# Changing a nanobody's interface with 2-deoxy-D-gluconate 3-dehydrogenase

The target is 2-deoxy-D-gluconate 3-dehydrogenase, a bacterial enzyme, and the binder is a nanobody of 115 residues.

Target sequence: MDYKNMMDFRGKSVLITGGTGGIGGELARAFASCGAKVAITGRNMEAAKAVLADCRALNAEACFVSCDLLKTESIPTMVAECIDRLGRIDILCNHAGFNNRKPALEYTESEWDRLLDVDLKAVFFTAAAVARRMVDNGVRGKIINTSSVSSARGHKNLAAYAAAKGGIRQLTKVLAHEWAEYGINVNAVAPGYVVTPQTERYLSDQATRDKLLAHIPLARFGRPCDVAATALFLASEGASYITGQTVFVEGGRLID

Starting nanobody: QVQLVESGGALVQPGGSLRLSCAASGFTLRNSFIRWYRQAPGKEREWVAGMNGATGVSSYEDSVKGRFTISRDDARNTVYLQMNSLKPEDTAVYYCNVYSFTDYWGQGTQVTVSS

Here is the predicted structure of the unmutated complex.
Amino acid sequence: MDYKNMMDFRGKSVLITGGTGGIGGELARAFASCGAKVAITGRNMEAAKAVLADCRALNAEACFVSCDLLKTESIPTMVAECIDRLGRIDILCNHAGFNNRKPALEYTESEWDRLLDVDLKAVFFTAAAVARRMVDNGVRGKIINTSSVSSARGHKNLAAYAAAKGGIRQLTKVLAHEWAEYGINVNAVAPGYVVTPQTERYLSDQATRDKLLAHIPLARFGRPCDVAATALFLASEGASYITGQTVFVEGGRLID
Amino acid sequence: QVQLVESGGALVQPGGSLRLSCAASGFTLRNSFIRWYRQAPGKEREWVAGMNGATGVSSYEDSVKGRFTISRDDARNTVYLQMNSLKPEDTAVYYCNVYSFTDYWGQGTQVTVSS
């Protein structure tokens, strides 16, 4: 093992769902900085421009592929386009998702369905579409799903989100088991409270900040780079014996 | 303690030129991704140009390629946007953005292109 060069992704191609900002954008920059070709997906090309520019400024090939993850039938087409643009997919970062915080008794069926369709159903079907292409092309690939601390701890107002992220944790085990015969590793990263454009207002409120930080032993919120570093390792050859695992990146939030 | 201060916004005639500055304090630009955004009235903020602070490699939105140039002065810890051949469509508030571990934003400077 060349331990000093384990994070060399030259010759690898990475597909990142939800790569237009926040943790997803940092995933894209992290793989690009390590020599990978990068495709990011989303609905809005404008949101992707800065991340694509950053990746290209790191001397990486980078592209955007449009996909509405609510339309399951479009997922195989998006995967095919990514392969056309990159030549292959060696690594999938299954990161796309959103949250809708509200009391369980106030949730509508349509809000439930929309969250589950993106945060769980699309994760499965994207993983399956990518794995099919890996198997067909003899690629011994890596799949990294984004779960959450909400997969392991029942916070108020997160019923649909926690169900989806718990589902990802279990899907990770099942897919790792089934796809081991193809040499495909399937793992998850599970962030805690990470400061992103989407969370900044929530986490910057002083009362909210003080309450949340009281439960985090490392005494700070996470950064997108804290999550991306773990994803890089799980995608590396150094992690080839790790499969079916969920790695929590949460500053110690879960230890009690 | 990180601050970004934009300056240089003005009223200019179509075809004119303008140079925006963004003075950074509390960190060095070498370890950052440097960007300019703009926001026209009633529209969403859009990315205009970007640069890898470590290498100087830059890129541009298609509508400004060949007209705008992003640059930096490491000694002054300052980023510039040189805007040439200005069009009425370039009218907007221009924001400096620096990404390191998180996004830092200036408060913006107004550019108005009108005859």
């Amino acid at each position: 093992m060349d331990y000093k060069n384990m994070m060399d992704f030259r010759g690898k191609s990475v597909l990142i769902t939800g790569g237009t900002g926040g943790i997803g954008g940092e995933l894209a920059r992290a793989f690009a900085s390590c020599g990978a070709k990068v495709a990011i997906t989303g609905r809005n090309m404008e949101a992707a421009k800065a991340v694509l520019a950053d990746c290209r400024a790191l001397n990486a090939e980078a592209c955007f592929v449009s996909c509405d993850l609510l339309k399951t039938e479009s997922i195989p087409t998006m995967v095919a386009e990514c392969i056309d643009r990159l030549g292959r997919i060696d690594i999938l970062c299954n990161h796309a998702g959103f949250n809708n915080r509200k009391p369980a008794l106030e949730y509508t069926e349509s809000e439930w369905d929309r969250l589950l369709d993106v945060d769980l159903k699309a994760v499965f079907f994207t993983a399956a579409a990518v794995a099919r292409r890996m198997v067909d092309n003899g690629v011994r690939g890596k799949i990294i799903n984004t779960s959450s601390v909400s997969s392991a701890r029942g916070h108020k107002n997160l019923a649909a989100y926690a169900a989806a992220k718990g589902g990802i944790r279990q899907l990770t085990k099942v897919l790792a088991h089934e796809w081991a015969e193809y040499g495909i590793n399937v793992n998850a990263v599970a962030p805690g409270y990470v400061v992103t454009p989407q969370t900044e207002r929530y986490l910057s409120d002083q009362a909210t900040r003080d309450k949340l930080l009281a439960h985090i032993p490392l005494a700070r919120f996470g950064r997108p780079c804290d999550v991306a570093a773990t994803a890089l390792f799980l995608a590396s050859e150094g992690a080839s014996y790790i499969t079916g695992q969920t790695v929590f990146v949460e500053g110690g939030r879960l230890i009690d | 303690q990180v601050q970004l201060v934009e300056s240089g916004g003005a009223l200019v005639q179509p075809g004119g030129s303008l140079r925006l500055s963004c003075a950074a304090s509390g960190f060095t630009l070498r370890n950052s991704f440097i960007r300019w955004y703009r926001q026209a009235p009633g529209k969403e903020r859009e990315w205009v140009a970007g640069m890898n602070g470590a290498t100087g490699v830059s890129s541009y939105e298609d509508s400004v390629k060949g007209r705008f140039t992003i640059s930096r002065d490491d000694a002054r810890n300052t980023v510039y946007l040189q805007m040439n051949s200005l069009k009425p469509e370039d009218t907007a508030v221009y924001y400096c953005n620096v990404y390191s571990f998180t996004d830092y934003w200036g408060q913006g400077t107004q550019v108005t292109v009108s005859s």

The site is mostly helical. It includes the target's charged Glu26, Arg29, Glu46, Lys49 and Asp54, along with its nonpolar Ala50, Ala53, Ala57 and Leu58. The nanobody meets this surface with its framework and all three binding loops, CDR1, CDR2 and CDR3. Residues are numbered sequentially along each chain, without an antibody numbering scheme.

All structures here are computer models, and every effect on binding is predicted from them rather than measured. Each design changes the best design so far and is compared with it.

## Asn52 to Arg

In the nanobody's CDR2, Asn52 rests against the target's Ala57 and hydrogen-bonds to its backbone. Changing it to Arg is predicted to boost binding, and Arg52 is carried forward.

The new side chain only grazes the target's Ala57 and Leu58, so its contacts do not explain the gain. A positive charge may suit the neighbourhood of the target's Asp54.

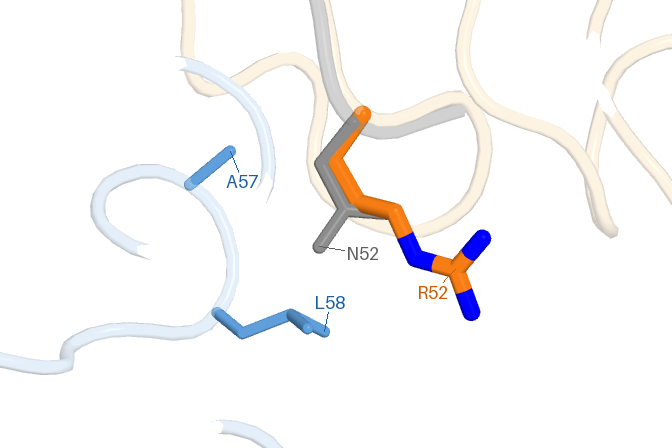
Asn52 to Arg beside the target's Ala57 and Leu58, with the old side chain in gray, the new one in orange and target residues in blue. Only one of the repeated predictions is pictured each time, with dashes for its possible hydrogen bonds; the discussion ignores those that don't recur across predictions.

## Val57 to Leu

The nanobody's Val57, also in CDR2, lies against the target's Ala57. With Leu there, the design comes out behind in the prediction, so Val stays.

Leu reaches the target's Asn59 as well as Ala57, and the binder's Arg52 settles against Ala57 too. However, the framework loses contacts with the target's Glu46, including a backbone hydrogen bond from Trp47, and the binder's Tyr99 stops packing against the target's Glu26. The longer side chain may nudge the whole nanobody out of position.

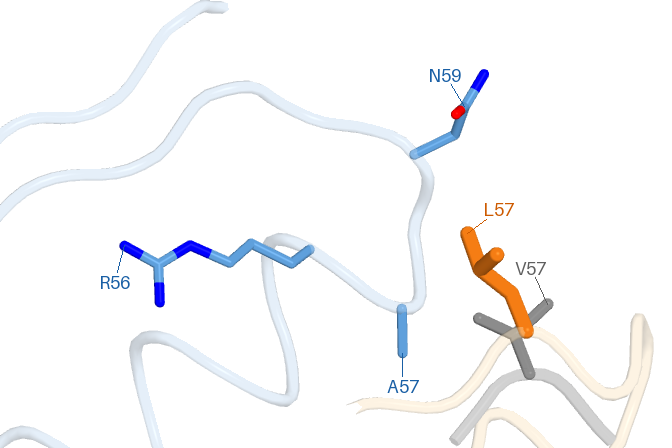
Val57 to Leu, with the target's Arg56, Ala57 and Asn59.

## Arg52 to Trp and Phe101 to Trp

The binder's Arg52 brushes the target's Ala57 and Leu58, while Phe101 in CDR3 sits against the target's Arg223 and Cys225. Turning both into Trp is predicted to diminish binding, and neither change is kept.

Trp52 lies against Ala57 and Leu58, and Trp101 keeps only Arg223. Framework contacts with the target's Glu46 and Lys49 are lost. Added bulk may disturb the fit, though neither change can be singled out.

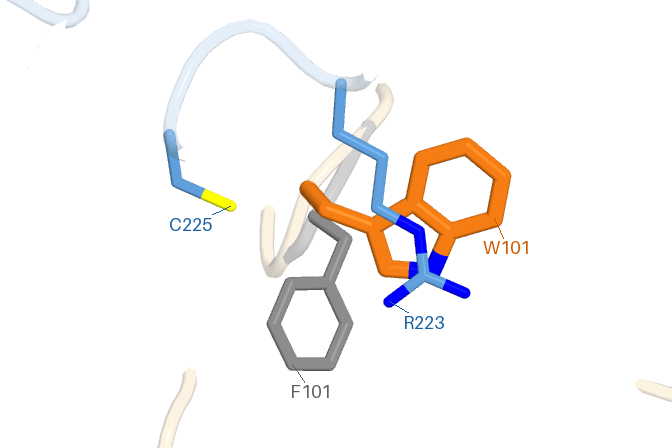
Phe101 to Trp, with the target's Arg223 and Cys225.

## Phe33 to Lys and Arg35 to Leu

In CDR1, Phe33 lies against the target's Arg29, Asp54 and Leu58. The binder's Arg35 touches the target's Ala50 and forms a salt bridge with Asp54, while sitting near the like charge of Arg29. Changing them to Lys and Leu puts the design far behind in the prediction, and it is dropped.

The model finds no reliable placement for this nanobody. Losing the aromatic ring, losing the partner for Asp54 and bringing Lys near Arg29 could all contribute.

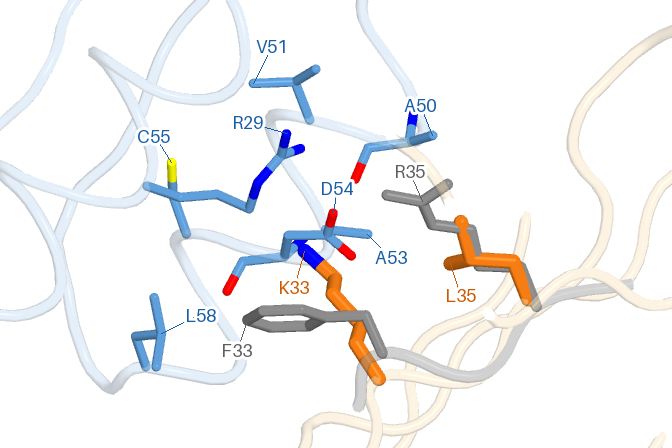
Phe33 to Lys and Arg35 to Leu, laid onto the earlier design's pose, with target residues including Arg29, Ala50, Asp54 and Leu58.

## Phe33 to Lys and Arg35 to Tyr

Here Lys again replaces the binder's ring against the target's Arg29, Asp54 and Leu58, while Tyr replaces its salt-bridging Arg35. The pair is predicted to diminish binding sharply and is set aside.

Again the docking is uncertain. Tyr can donate a hydrogen bond, but that does not rescue this combination. Lys33 is a suspect in both pairs, although it is never tested alone.

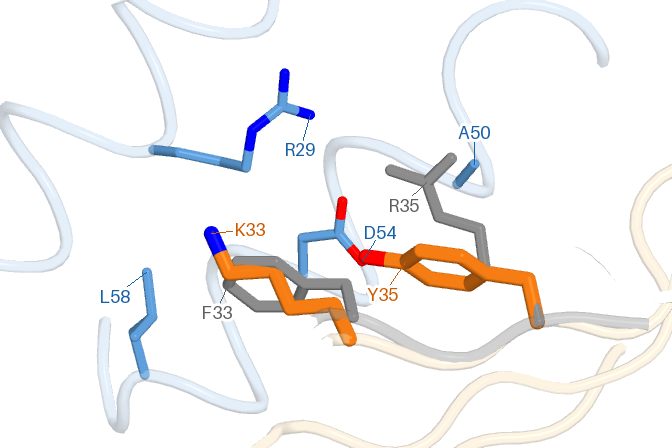
Phe33 to Lys and Arg35 to Tyr, laid onto the earlier design's pose, with the target's Arg29, Ala50, Asp54 and Leu58.

## Phe33 to Trp

This design changes only the binder's Phe33, enlarging the ring that meets the target's Arg29, Asp54 and Leu58. It comes out far behind in the prediction, so Phe remains.

No dependable binding arrangement emerges. Being aromatic is apparently not enough, and the double ring may be too large for the space.

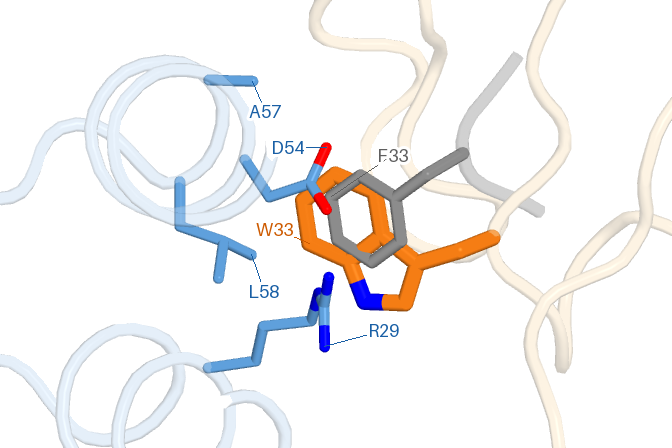
Phe33 to Trp, with the target's Arg29, Asp54, Ala57 and Leu58.

## Thr102 to Gly

Thr102 in CDR3 makes only a glancing contact with the target's Val195. A change to Gly is predicted to diminish binding greatly, and Thr is retained.

The model cannot place this variant with confidence, which so small a contact does not explain. Gly allows more backbone freedom, so Thr may matter for holding the loop in shape.

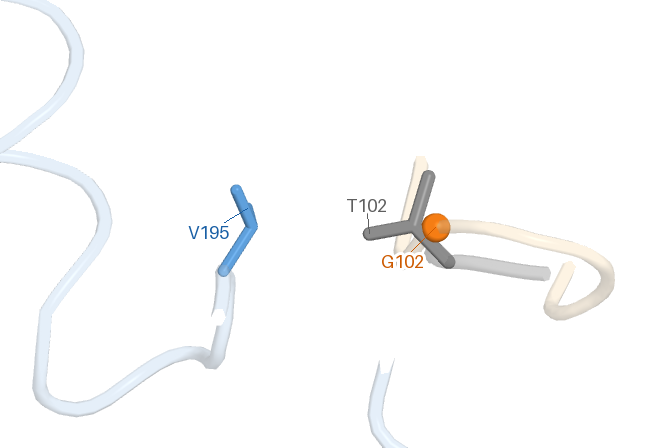
Thr102 to Gly, with the target's Val195.

## Arg35 to His

The binder's Arg35 touches the target's Ala50 and pairs with Asp54, close to the positive Arg29. With His in its place, the design comes out far ahead in the prediction and becomes the best design so far.

His35 keeps the Ala50 contact and hydrogen-bonds to Asp54. Elsewhere, the binder's Arg52 rests more fully on the target's Ala57, while Tyr99 gives up a hydrogen bond to Arg29. Shorter and usually neutral, His probably satisfies Asp54 without repelling Arg29. A salt bridge can be worth trading away when it brings like charges together.

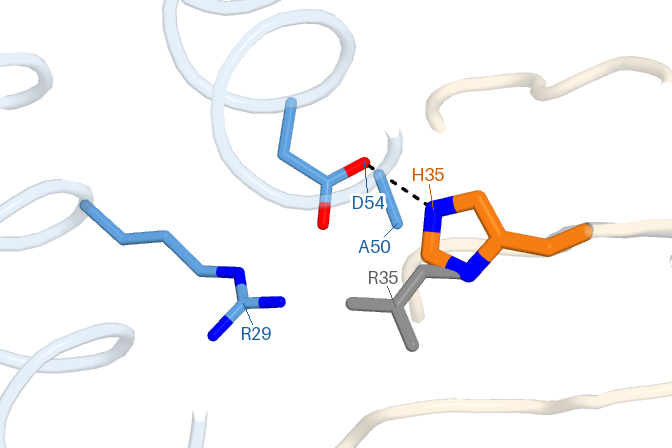
Arg35 to His, with the target's Arg29, Ala50 and Asp54.

## Phe33 to Ser

With His35 in place, the binder's Phe33 still covers the target's Arg29, Asp54 and Leu58. Ser at this position is predicted to diminish binding severely and is not adopted.

The nanobody's placement becomes uncertain. A small polar side chain presumably cannot cover the surface that the ring does.

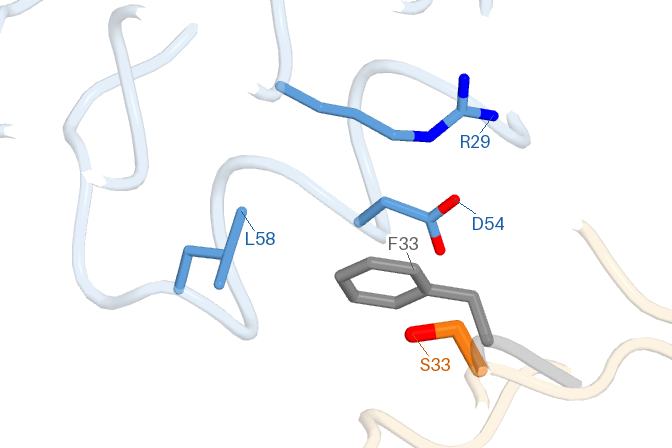
Phe33 to Ser, laid onto the earlier design's pose, with the target's Arg29, Asp54 and Leu58.

## Tyr99 to Met

Tyr99 in CDR3 lies against the target's Glu26 and Arg29 and hydrogen-bonds to Glu26. Changing it to Met leaves the design far behind in the prediction, so Tyr stays.

Met only skims Arg29, and a new contact between the binder's Asp103 and the target's Pro197 does not compensate. Tyr probably does two jobs that Met cannot: its hydroxyl binds the acid, and its flat ring supports the arginine.

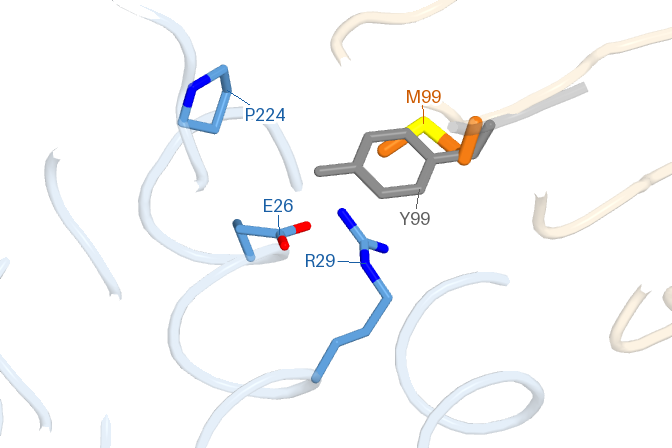
Tyr99 to Met, with the target's Glu26, Arg29 and Pro224.

## Phe33 to Ile

Ile now replaces the binder's Phe33 against the target's Arg29, Asp54 and Leu58. In the prediction this design falls far behind, and it is discarded.

The model settles on no trustworthy arrangement. Ile is hydrophobic but branched and shorter, which suggests, together with Trp and Ser, that this spot needs a flat ring of a particular size.

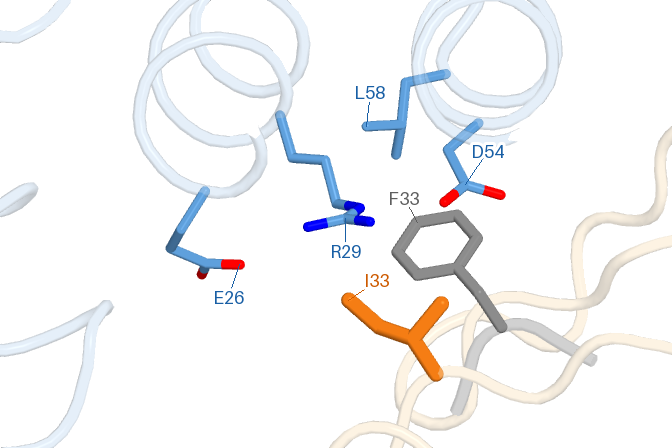
Phe33 to Ile, with the target's Glu26, Arg29, Asp54 and Leu58.

## Phe33 to Tyr and Tyr99 to Arg

Both binder rings touch the target's Arg29, with Phe33 also meeting Asp54 and Leu58, and Tyr99 bonding to Glu26. Changing them to Tyr and Arg, respectively, is predicted to diminish binding greatly. Neither is carried forward.

Tyr33 keeps Arg29 and Asp54 but loses Leu58. Arg99 loses the Glu26 bond and brings its positive charge against Arg29. The binder's Thr102 and Asp103 gain contacts with the target's Val195 and Pro197. Repulsion is a plausible cause of the setback, but the two changes cannot be separated.

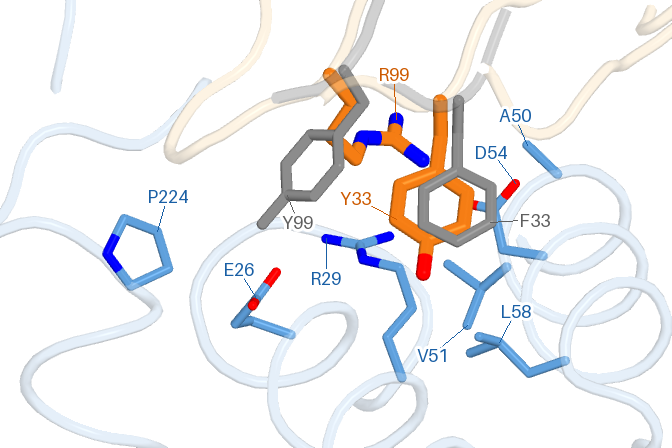
Tyr99 to Arg and Phe33 to Tyr, with target residues including Glu26, Arg29, Asp54 and Leu58.

## Phe101 to Ser

The binder's Phe101 rests on the target's Arg223 and Cys225. With Ser there, the design comes out about level in the prediction, and the best design so far stands.

Ser keeps only the Cys225 contact. This ring apparently contributes little, even though it touches the target.

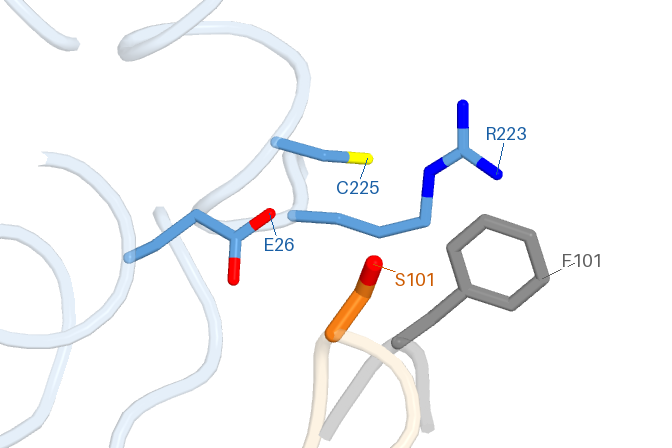
Phe101 to Ser, with the target's Glu26, Arg223 and Cys225.

## Ala54 to Glu and Phe101 to Gly

The binder's Ala54, in CDR2, has no steady contact with the target, while Phe101 meets the target's Arg223 and Cys225. Changing them to Glu and Gly, respectively, is predicted to boost binding, and both are kept.

Glu54 makes no lasting contact either, and Gly101 just brushes the target's Glu26 and Pro224. These contacts do not explain the gain. CDR3 may settle more easily without the ring, but neither change can take the credit alone.

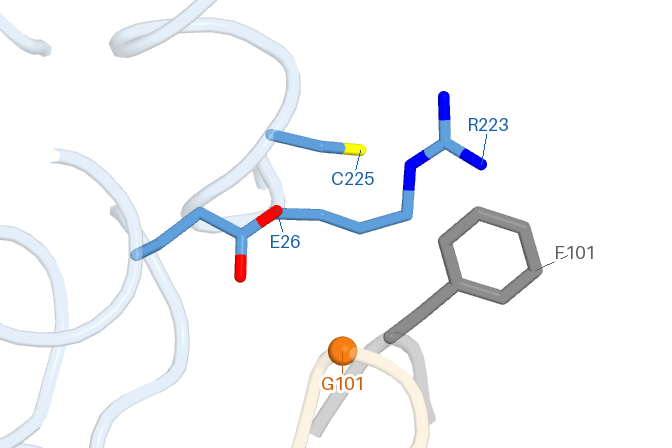
Phe101 to Gly, with the target's Glu26, Arg223 and Cys225.

## Arg52 to Asp

By now the binder's Arg52 lies along the target's Ala57 and Leu58 and hydrogen-bonds to the backbone of Ala57. A change to Asp comes out far behind in the prediction, so Arg remains.

The model cannot dock this variant reliably. Unlike Asn and Arg, Asp has no side-chain donor for a backbone carbonyl, and its negative charge may be unwelcome near the target's Asp54.

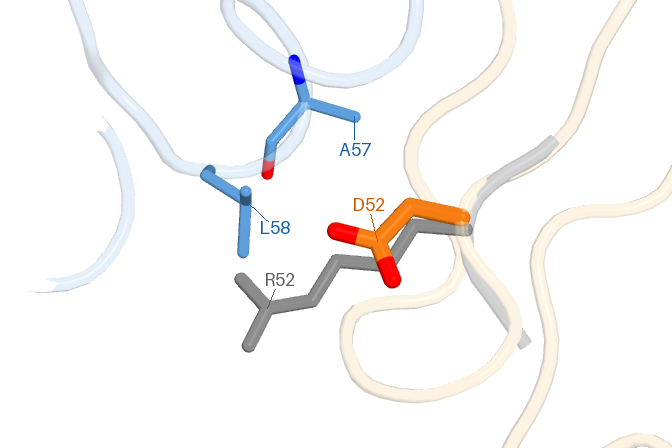
Arg52 to Asp, laid onto the earlier design's pose, with the target's Ala57 and Leu58.

## The resulting nanobody

The best design overall carries Arg35 to His, Asn52 to Arg, Ala54 to Glu and Phe101 to Gly. It comes out far ahead of the start in the prediction, and its interface is modelled with confidence.

Its sequence: QVQLVESGGALVQPGGSLRLSCAASGFTLRNSFIHWYRQAPGKEREWVAGMRGETGVSSYEDSVKGRFTISRDDARNTVYLQMNSLKPEDTAVYYCNVYSGTDYWGQGTQVTVSS

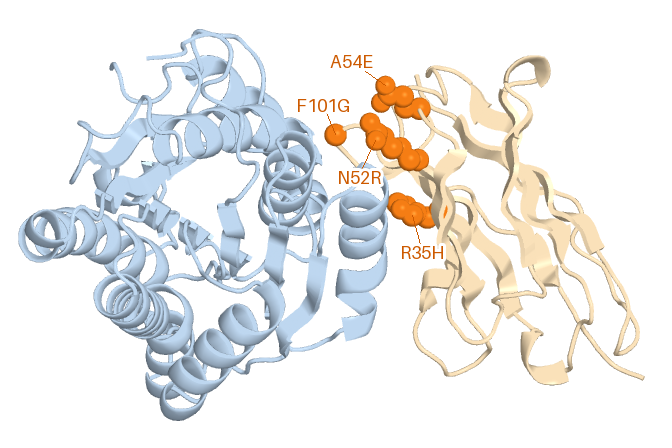
The whole final complex, with the target in pale blue, the nanobody in pale orange and the changed side chains as orange spheres.

## What this target wants from a binder

The predictions favor a compact group of rings around the target's Arg29 and Asp54. On the binder, that means Phe33 covering both residues and Leu58, His35 donating a hydrogen bond to Asp54, and Tyr99 lying on Arg29 while bonding to Glu26.

In CDR2, they favor a long, positive hydrogen-bond donor at position 52 and the compact Val at 57, both against the target's Ala57. The framework's Trp47 lies across the target's Lys49, Ala50 and Ala53, and its Glu61 pairs with Lys49, though neither is varied here. Position 101 can be small, and Gly there is favored in combination with the binder's Glu54.

The predictions argue against positive charge beside the target's Arg29, an acid at binder position 52, and changes to the size or shape of Phe33. They also discourage extra bulk that costs framework contacts, and Gly in place of the binder's Thr102.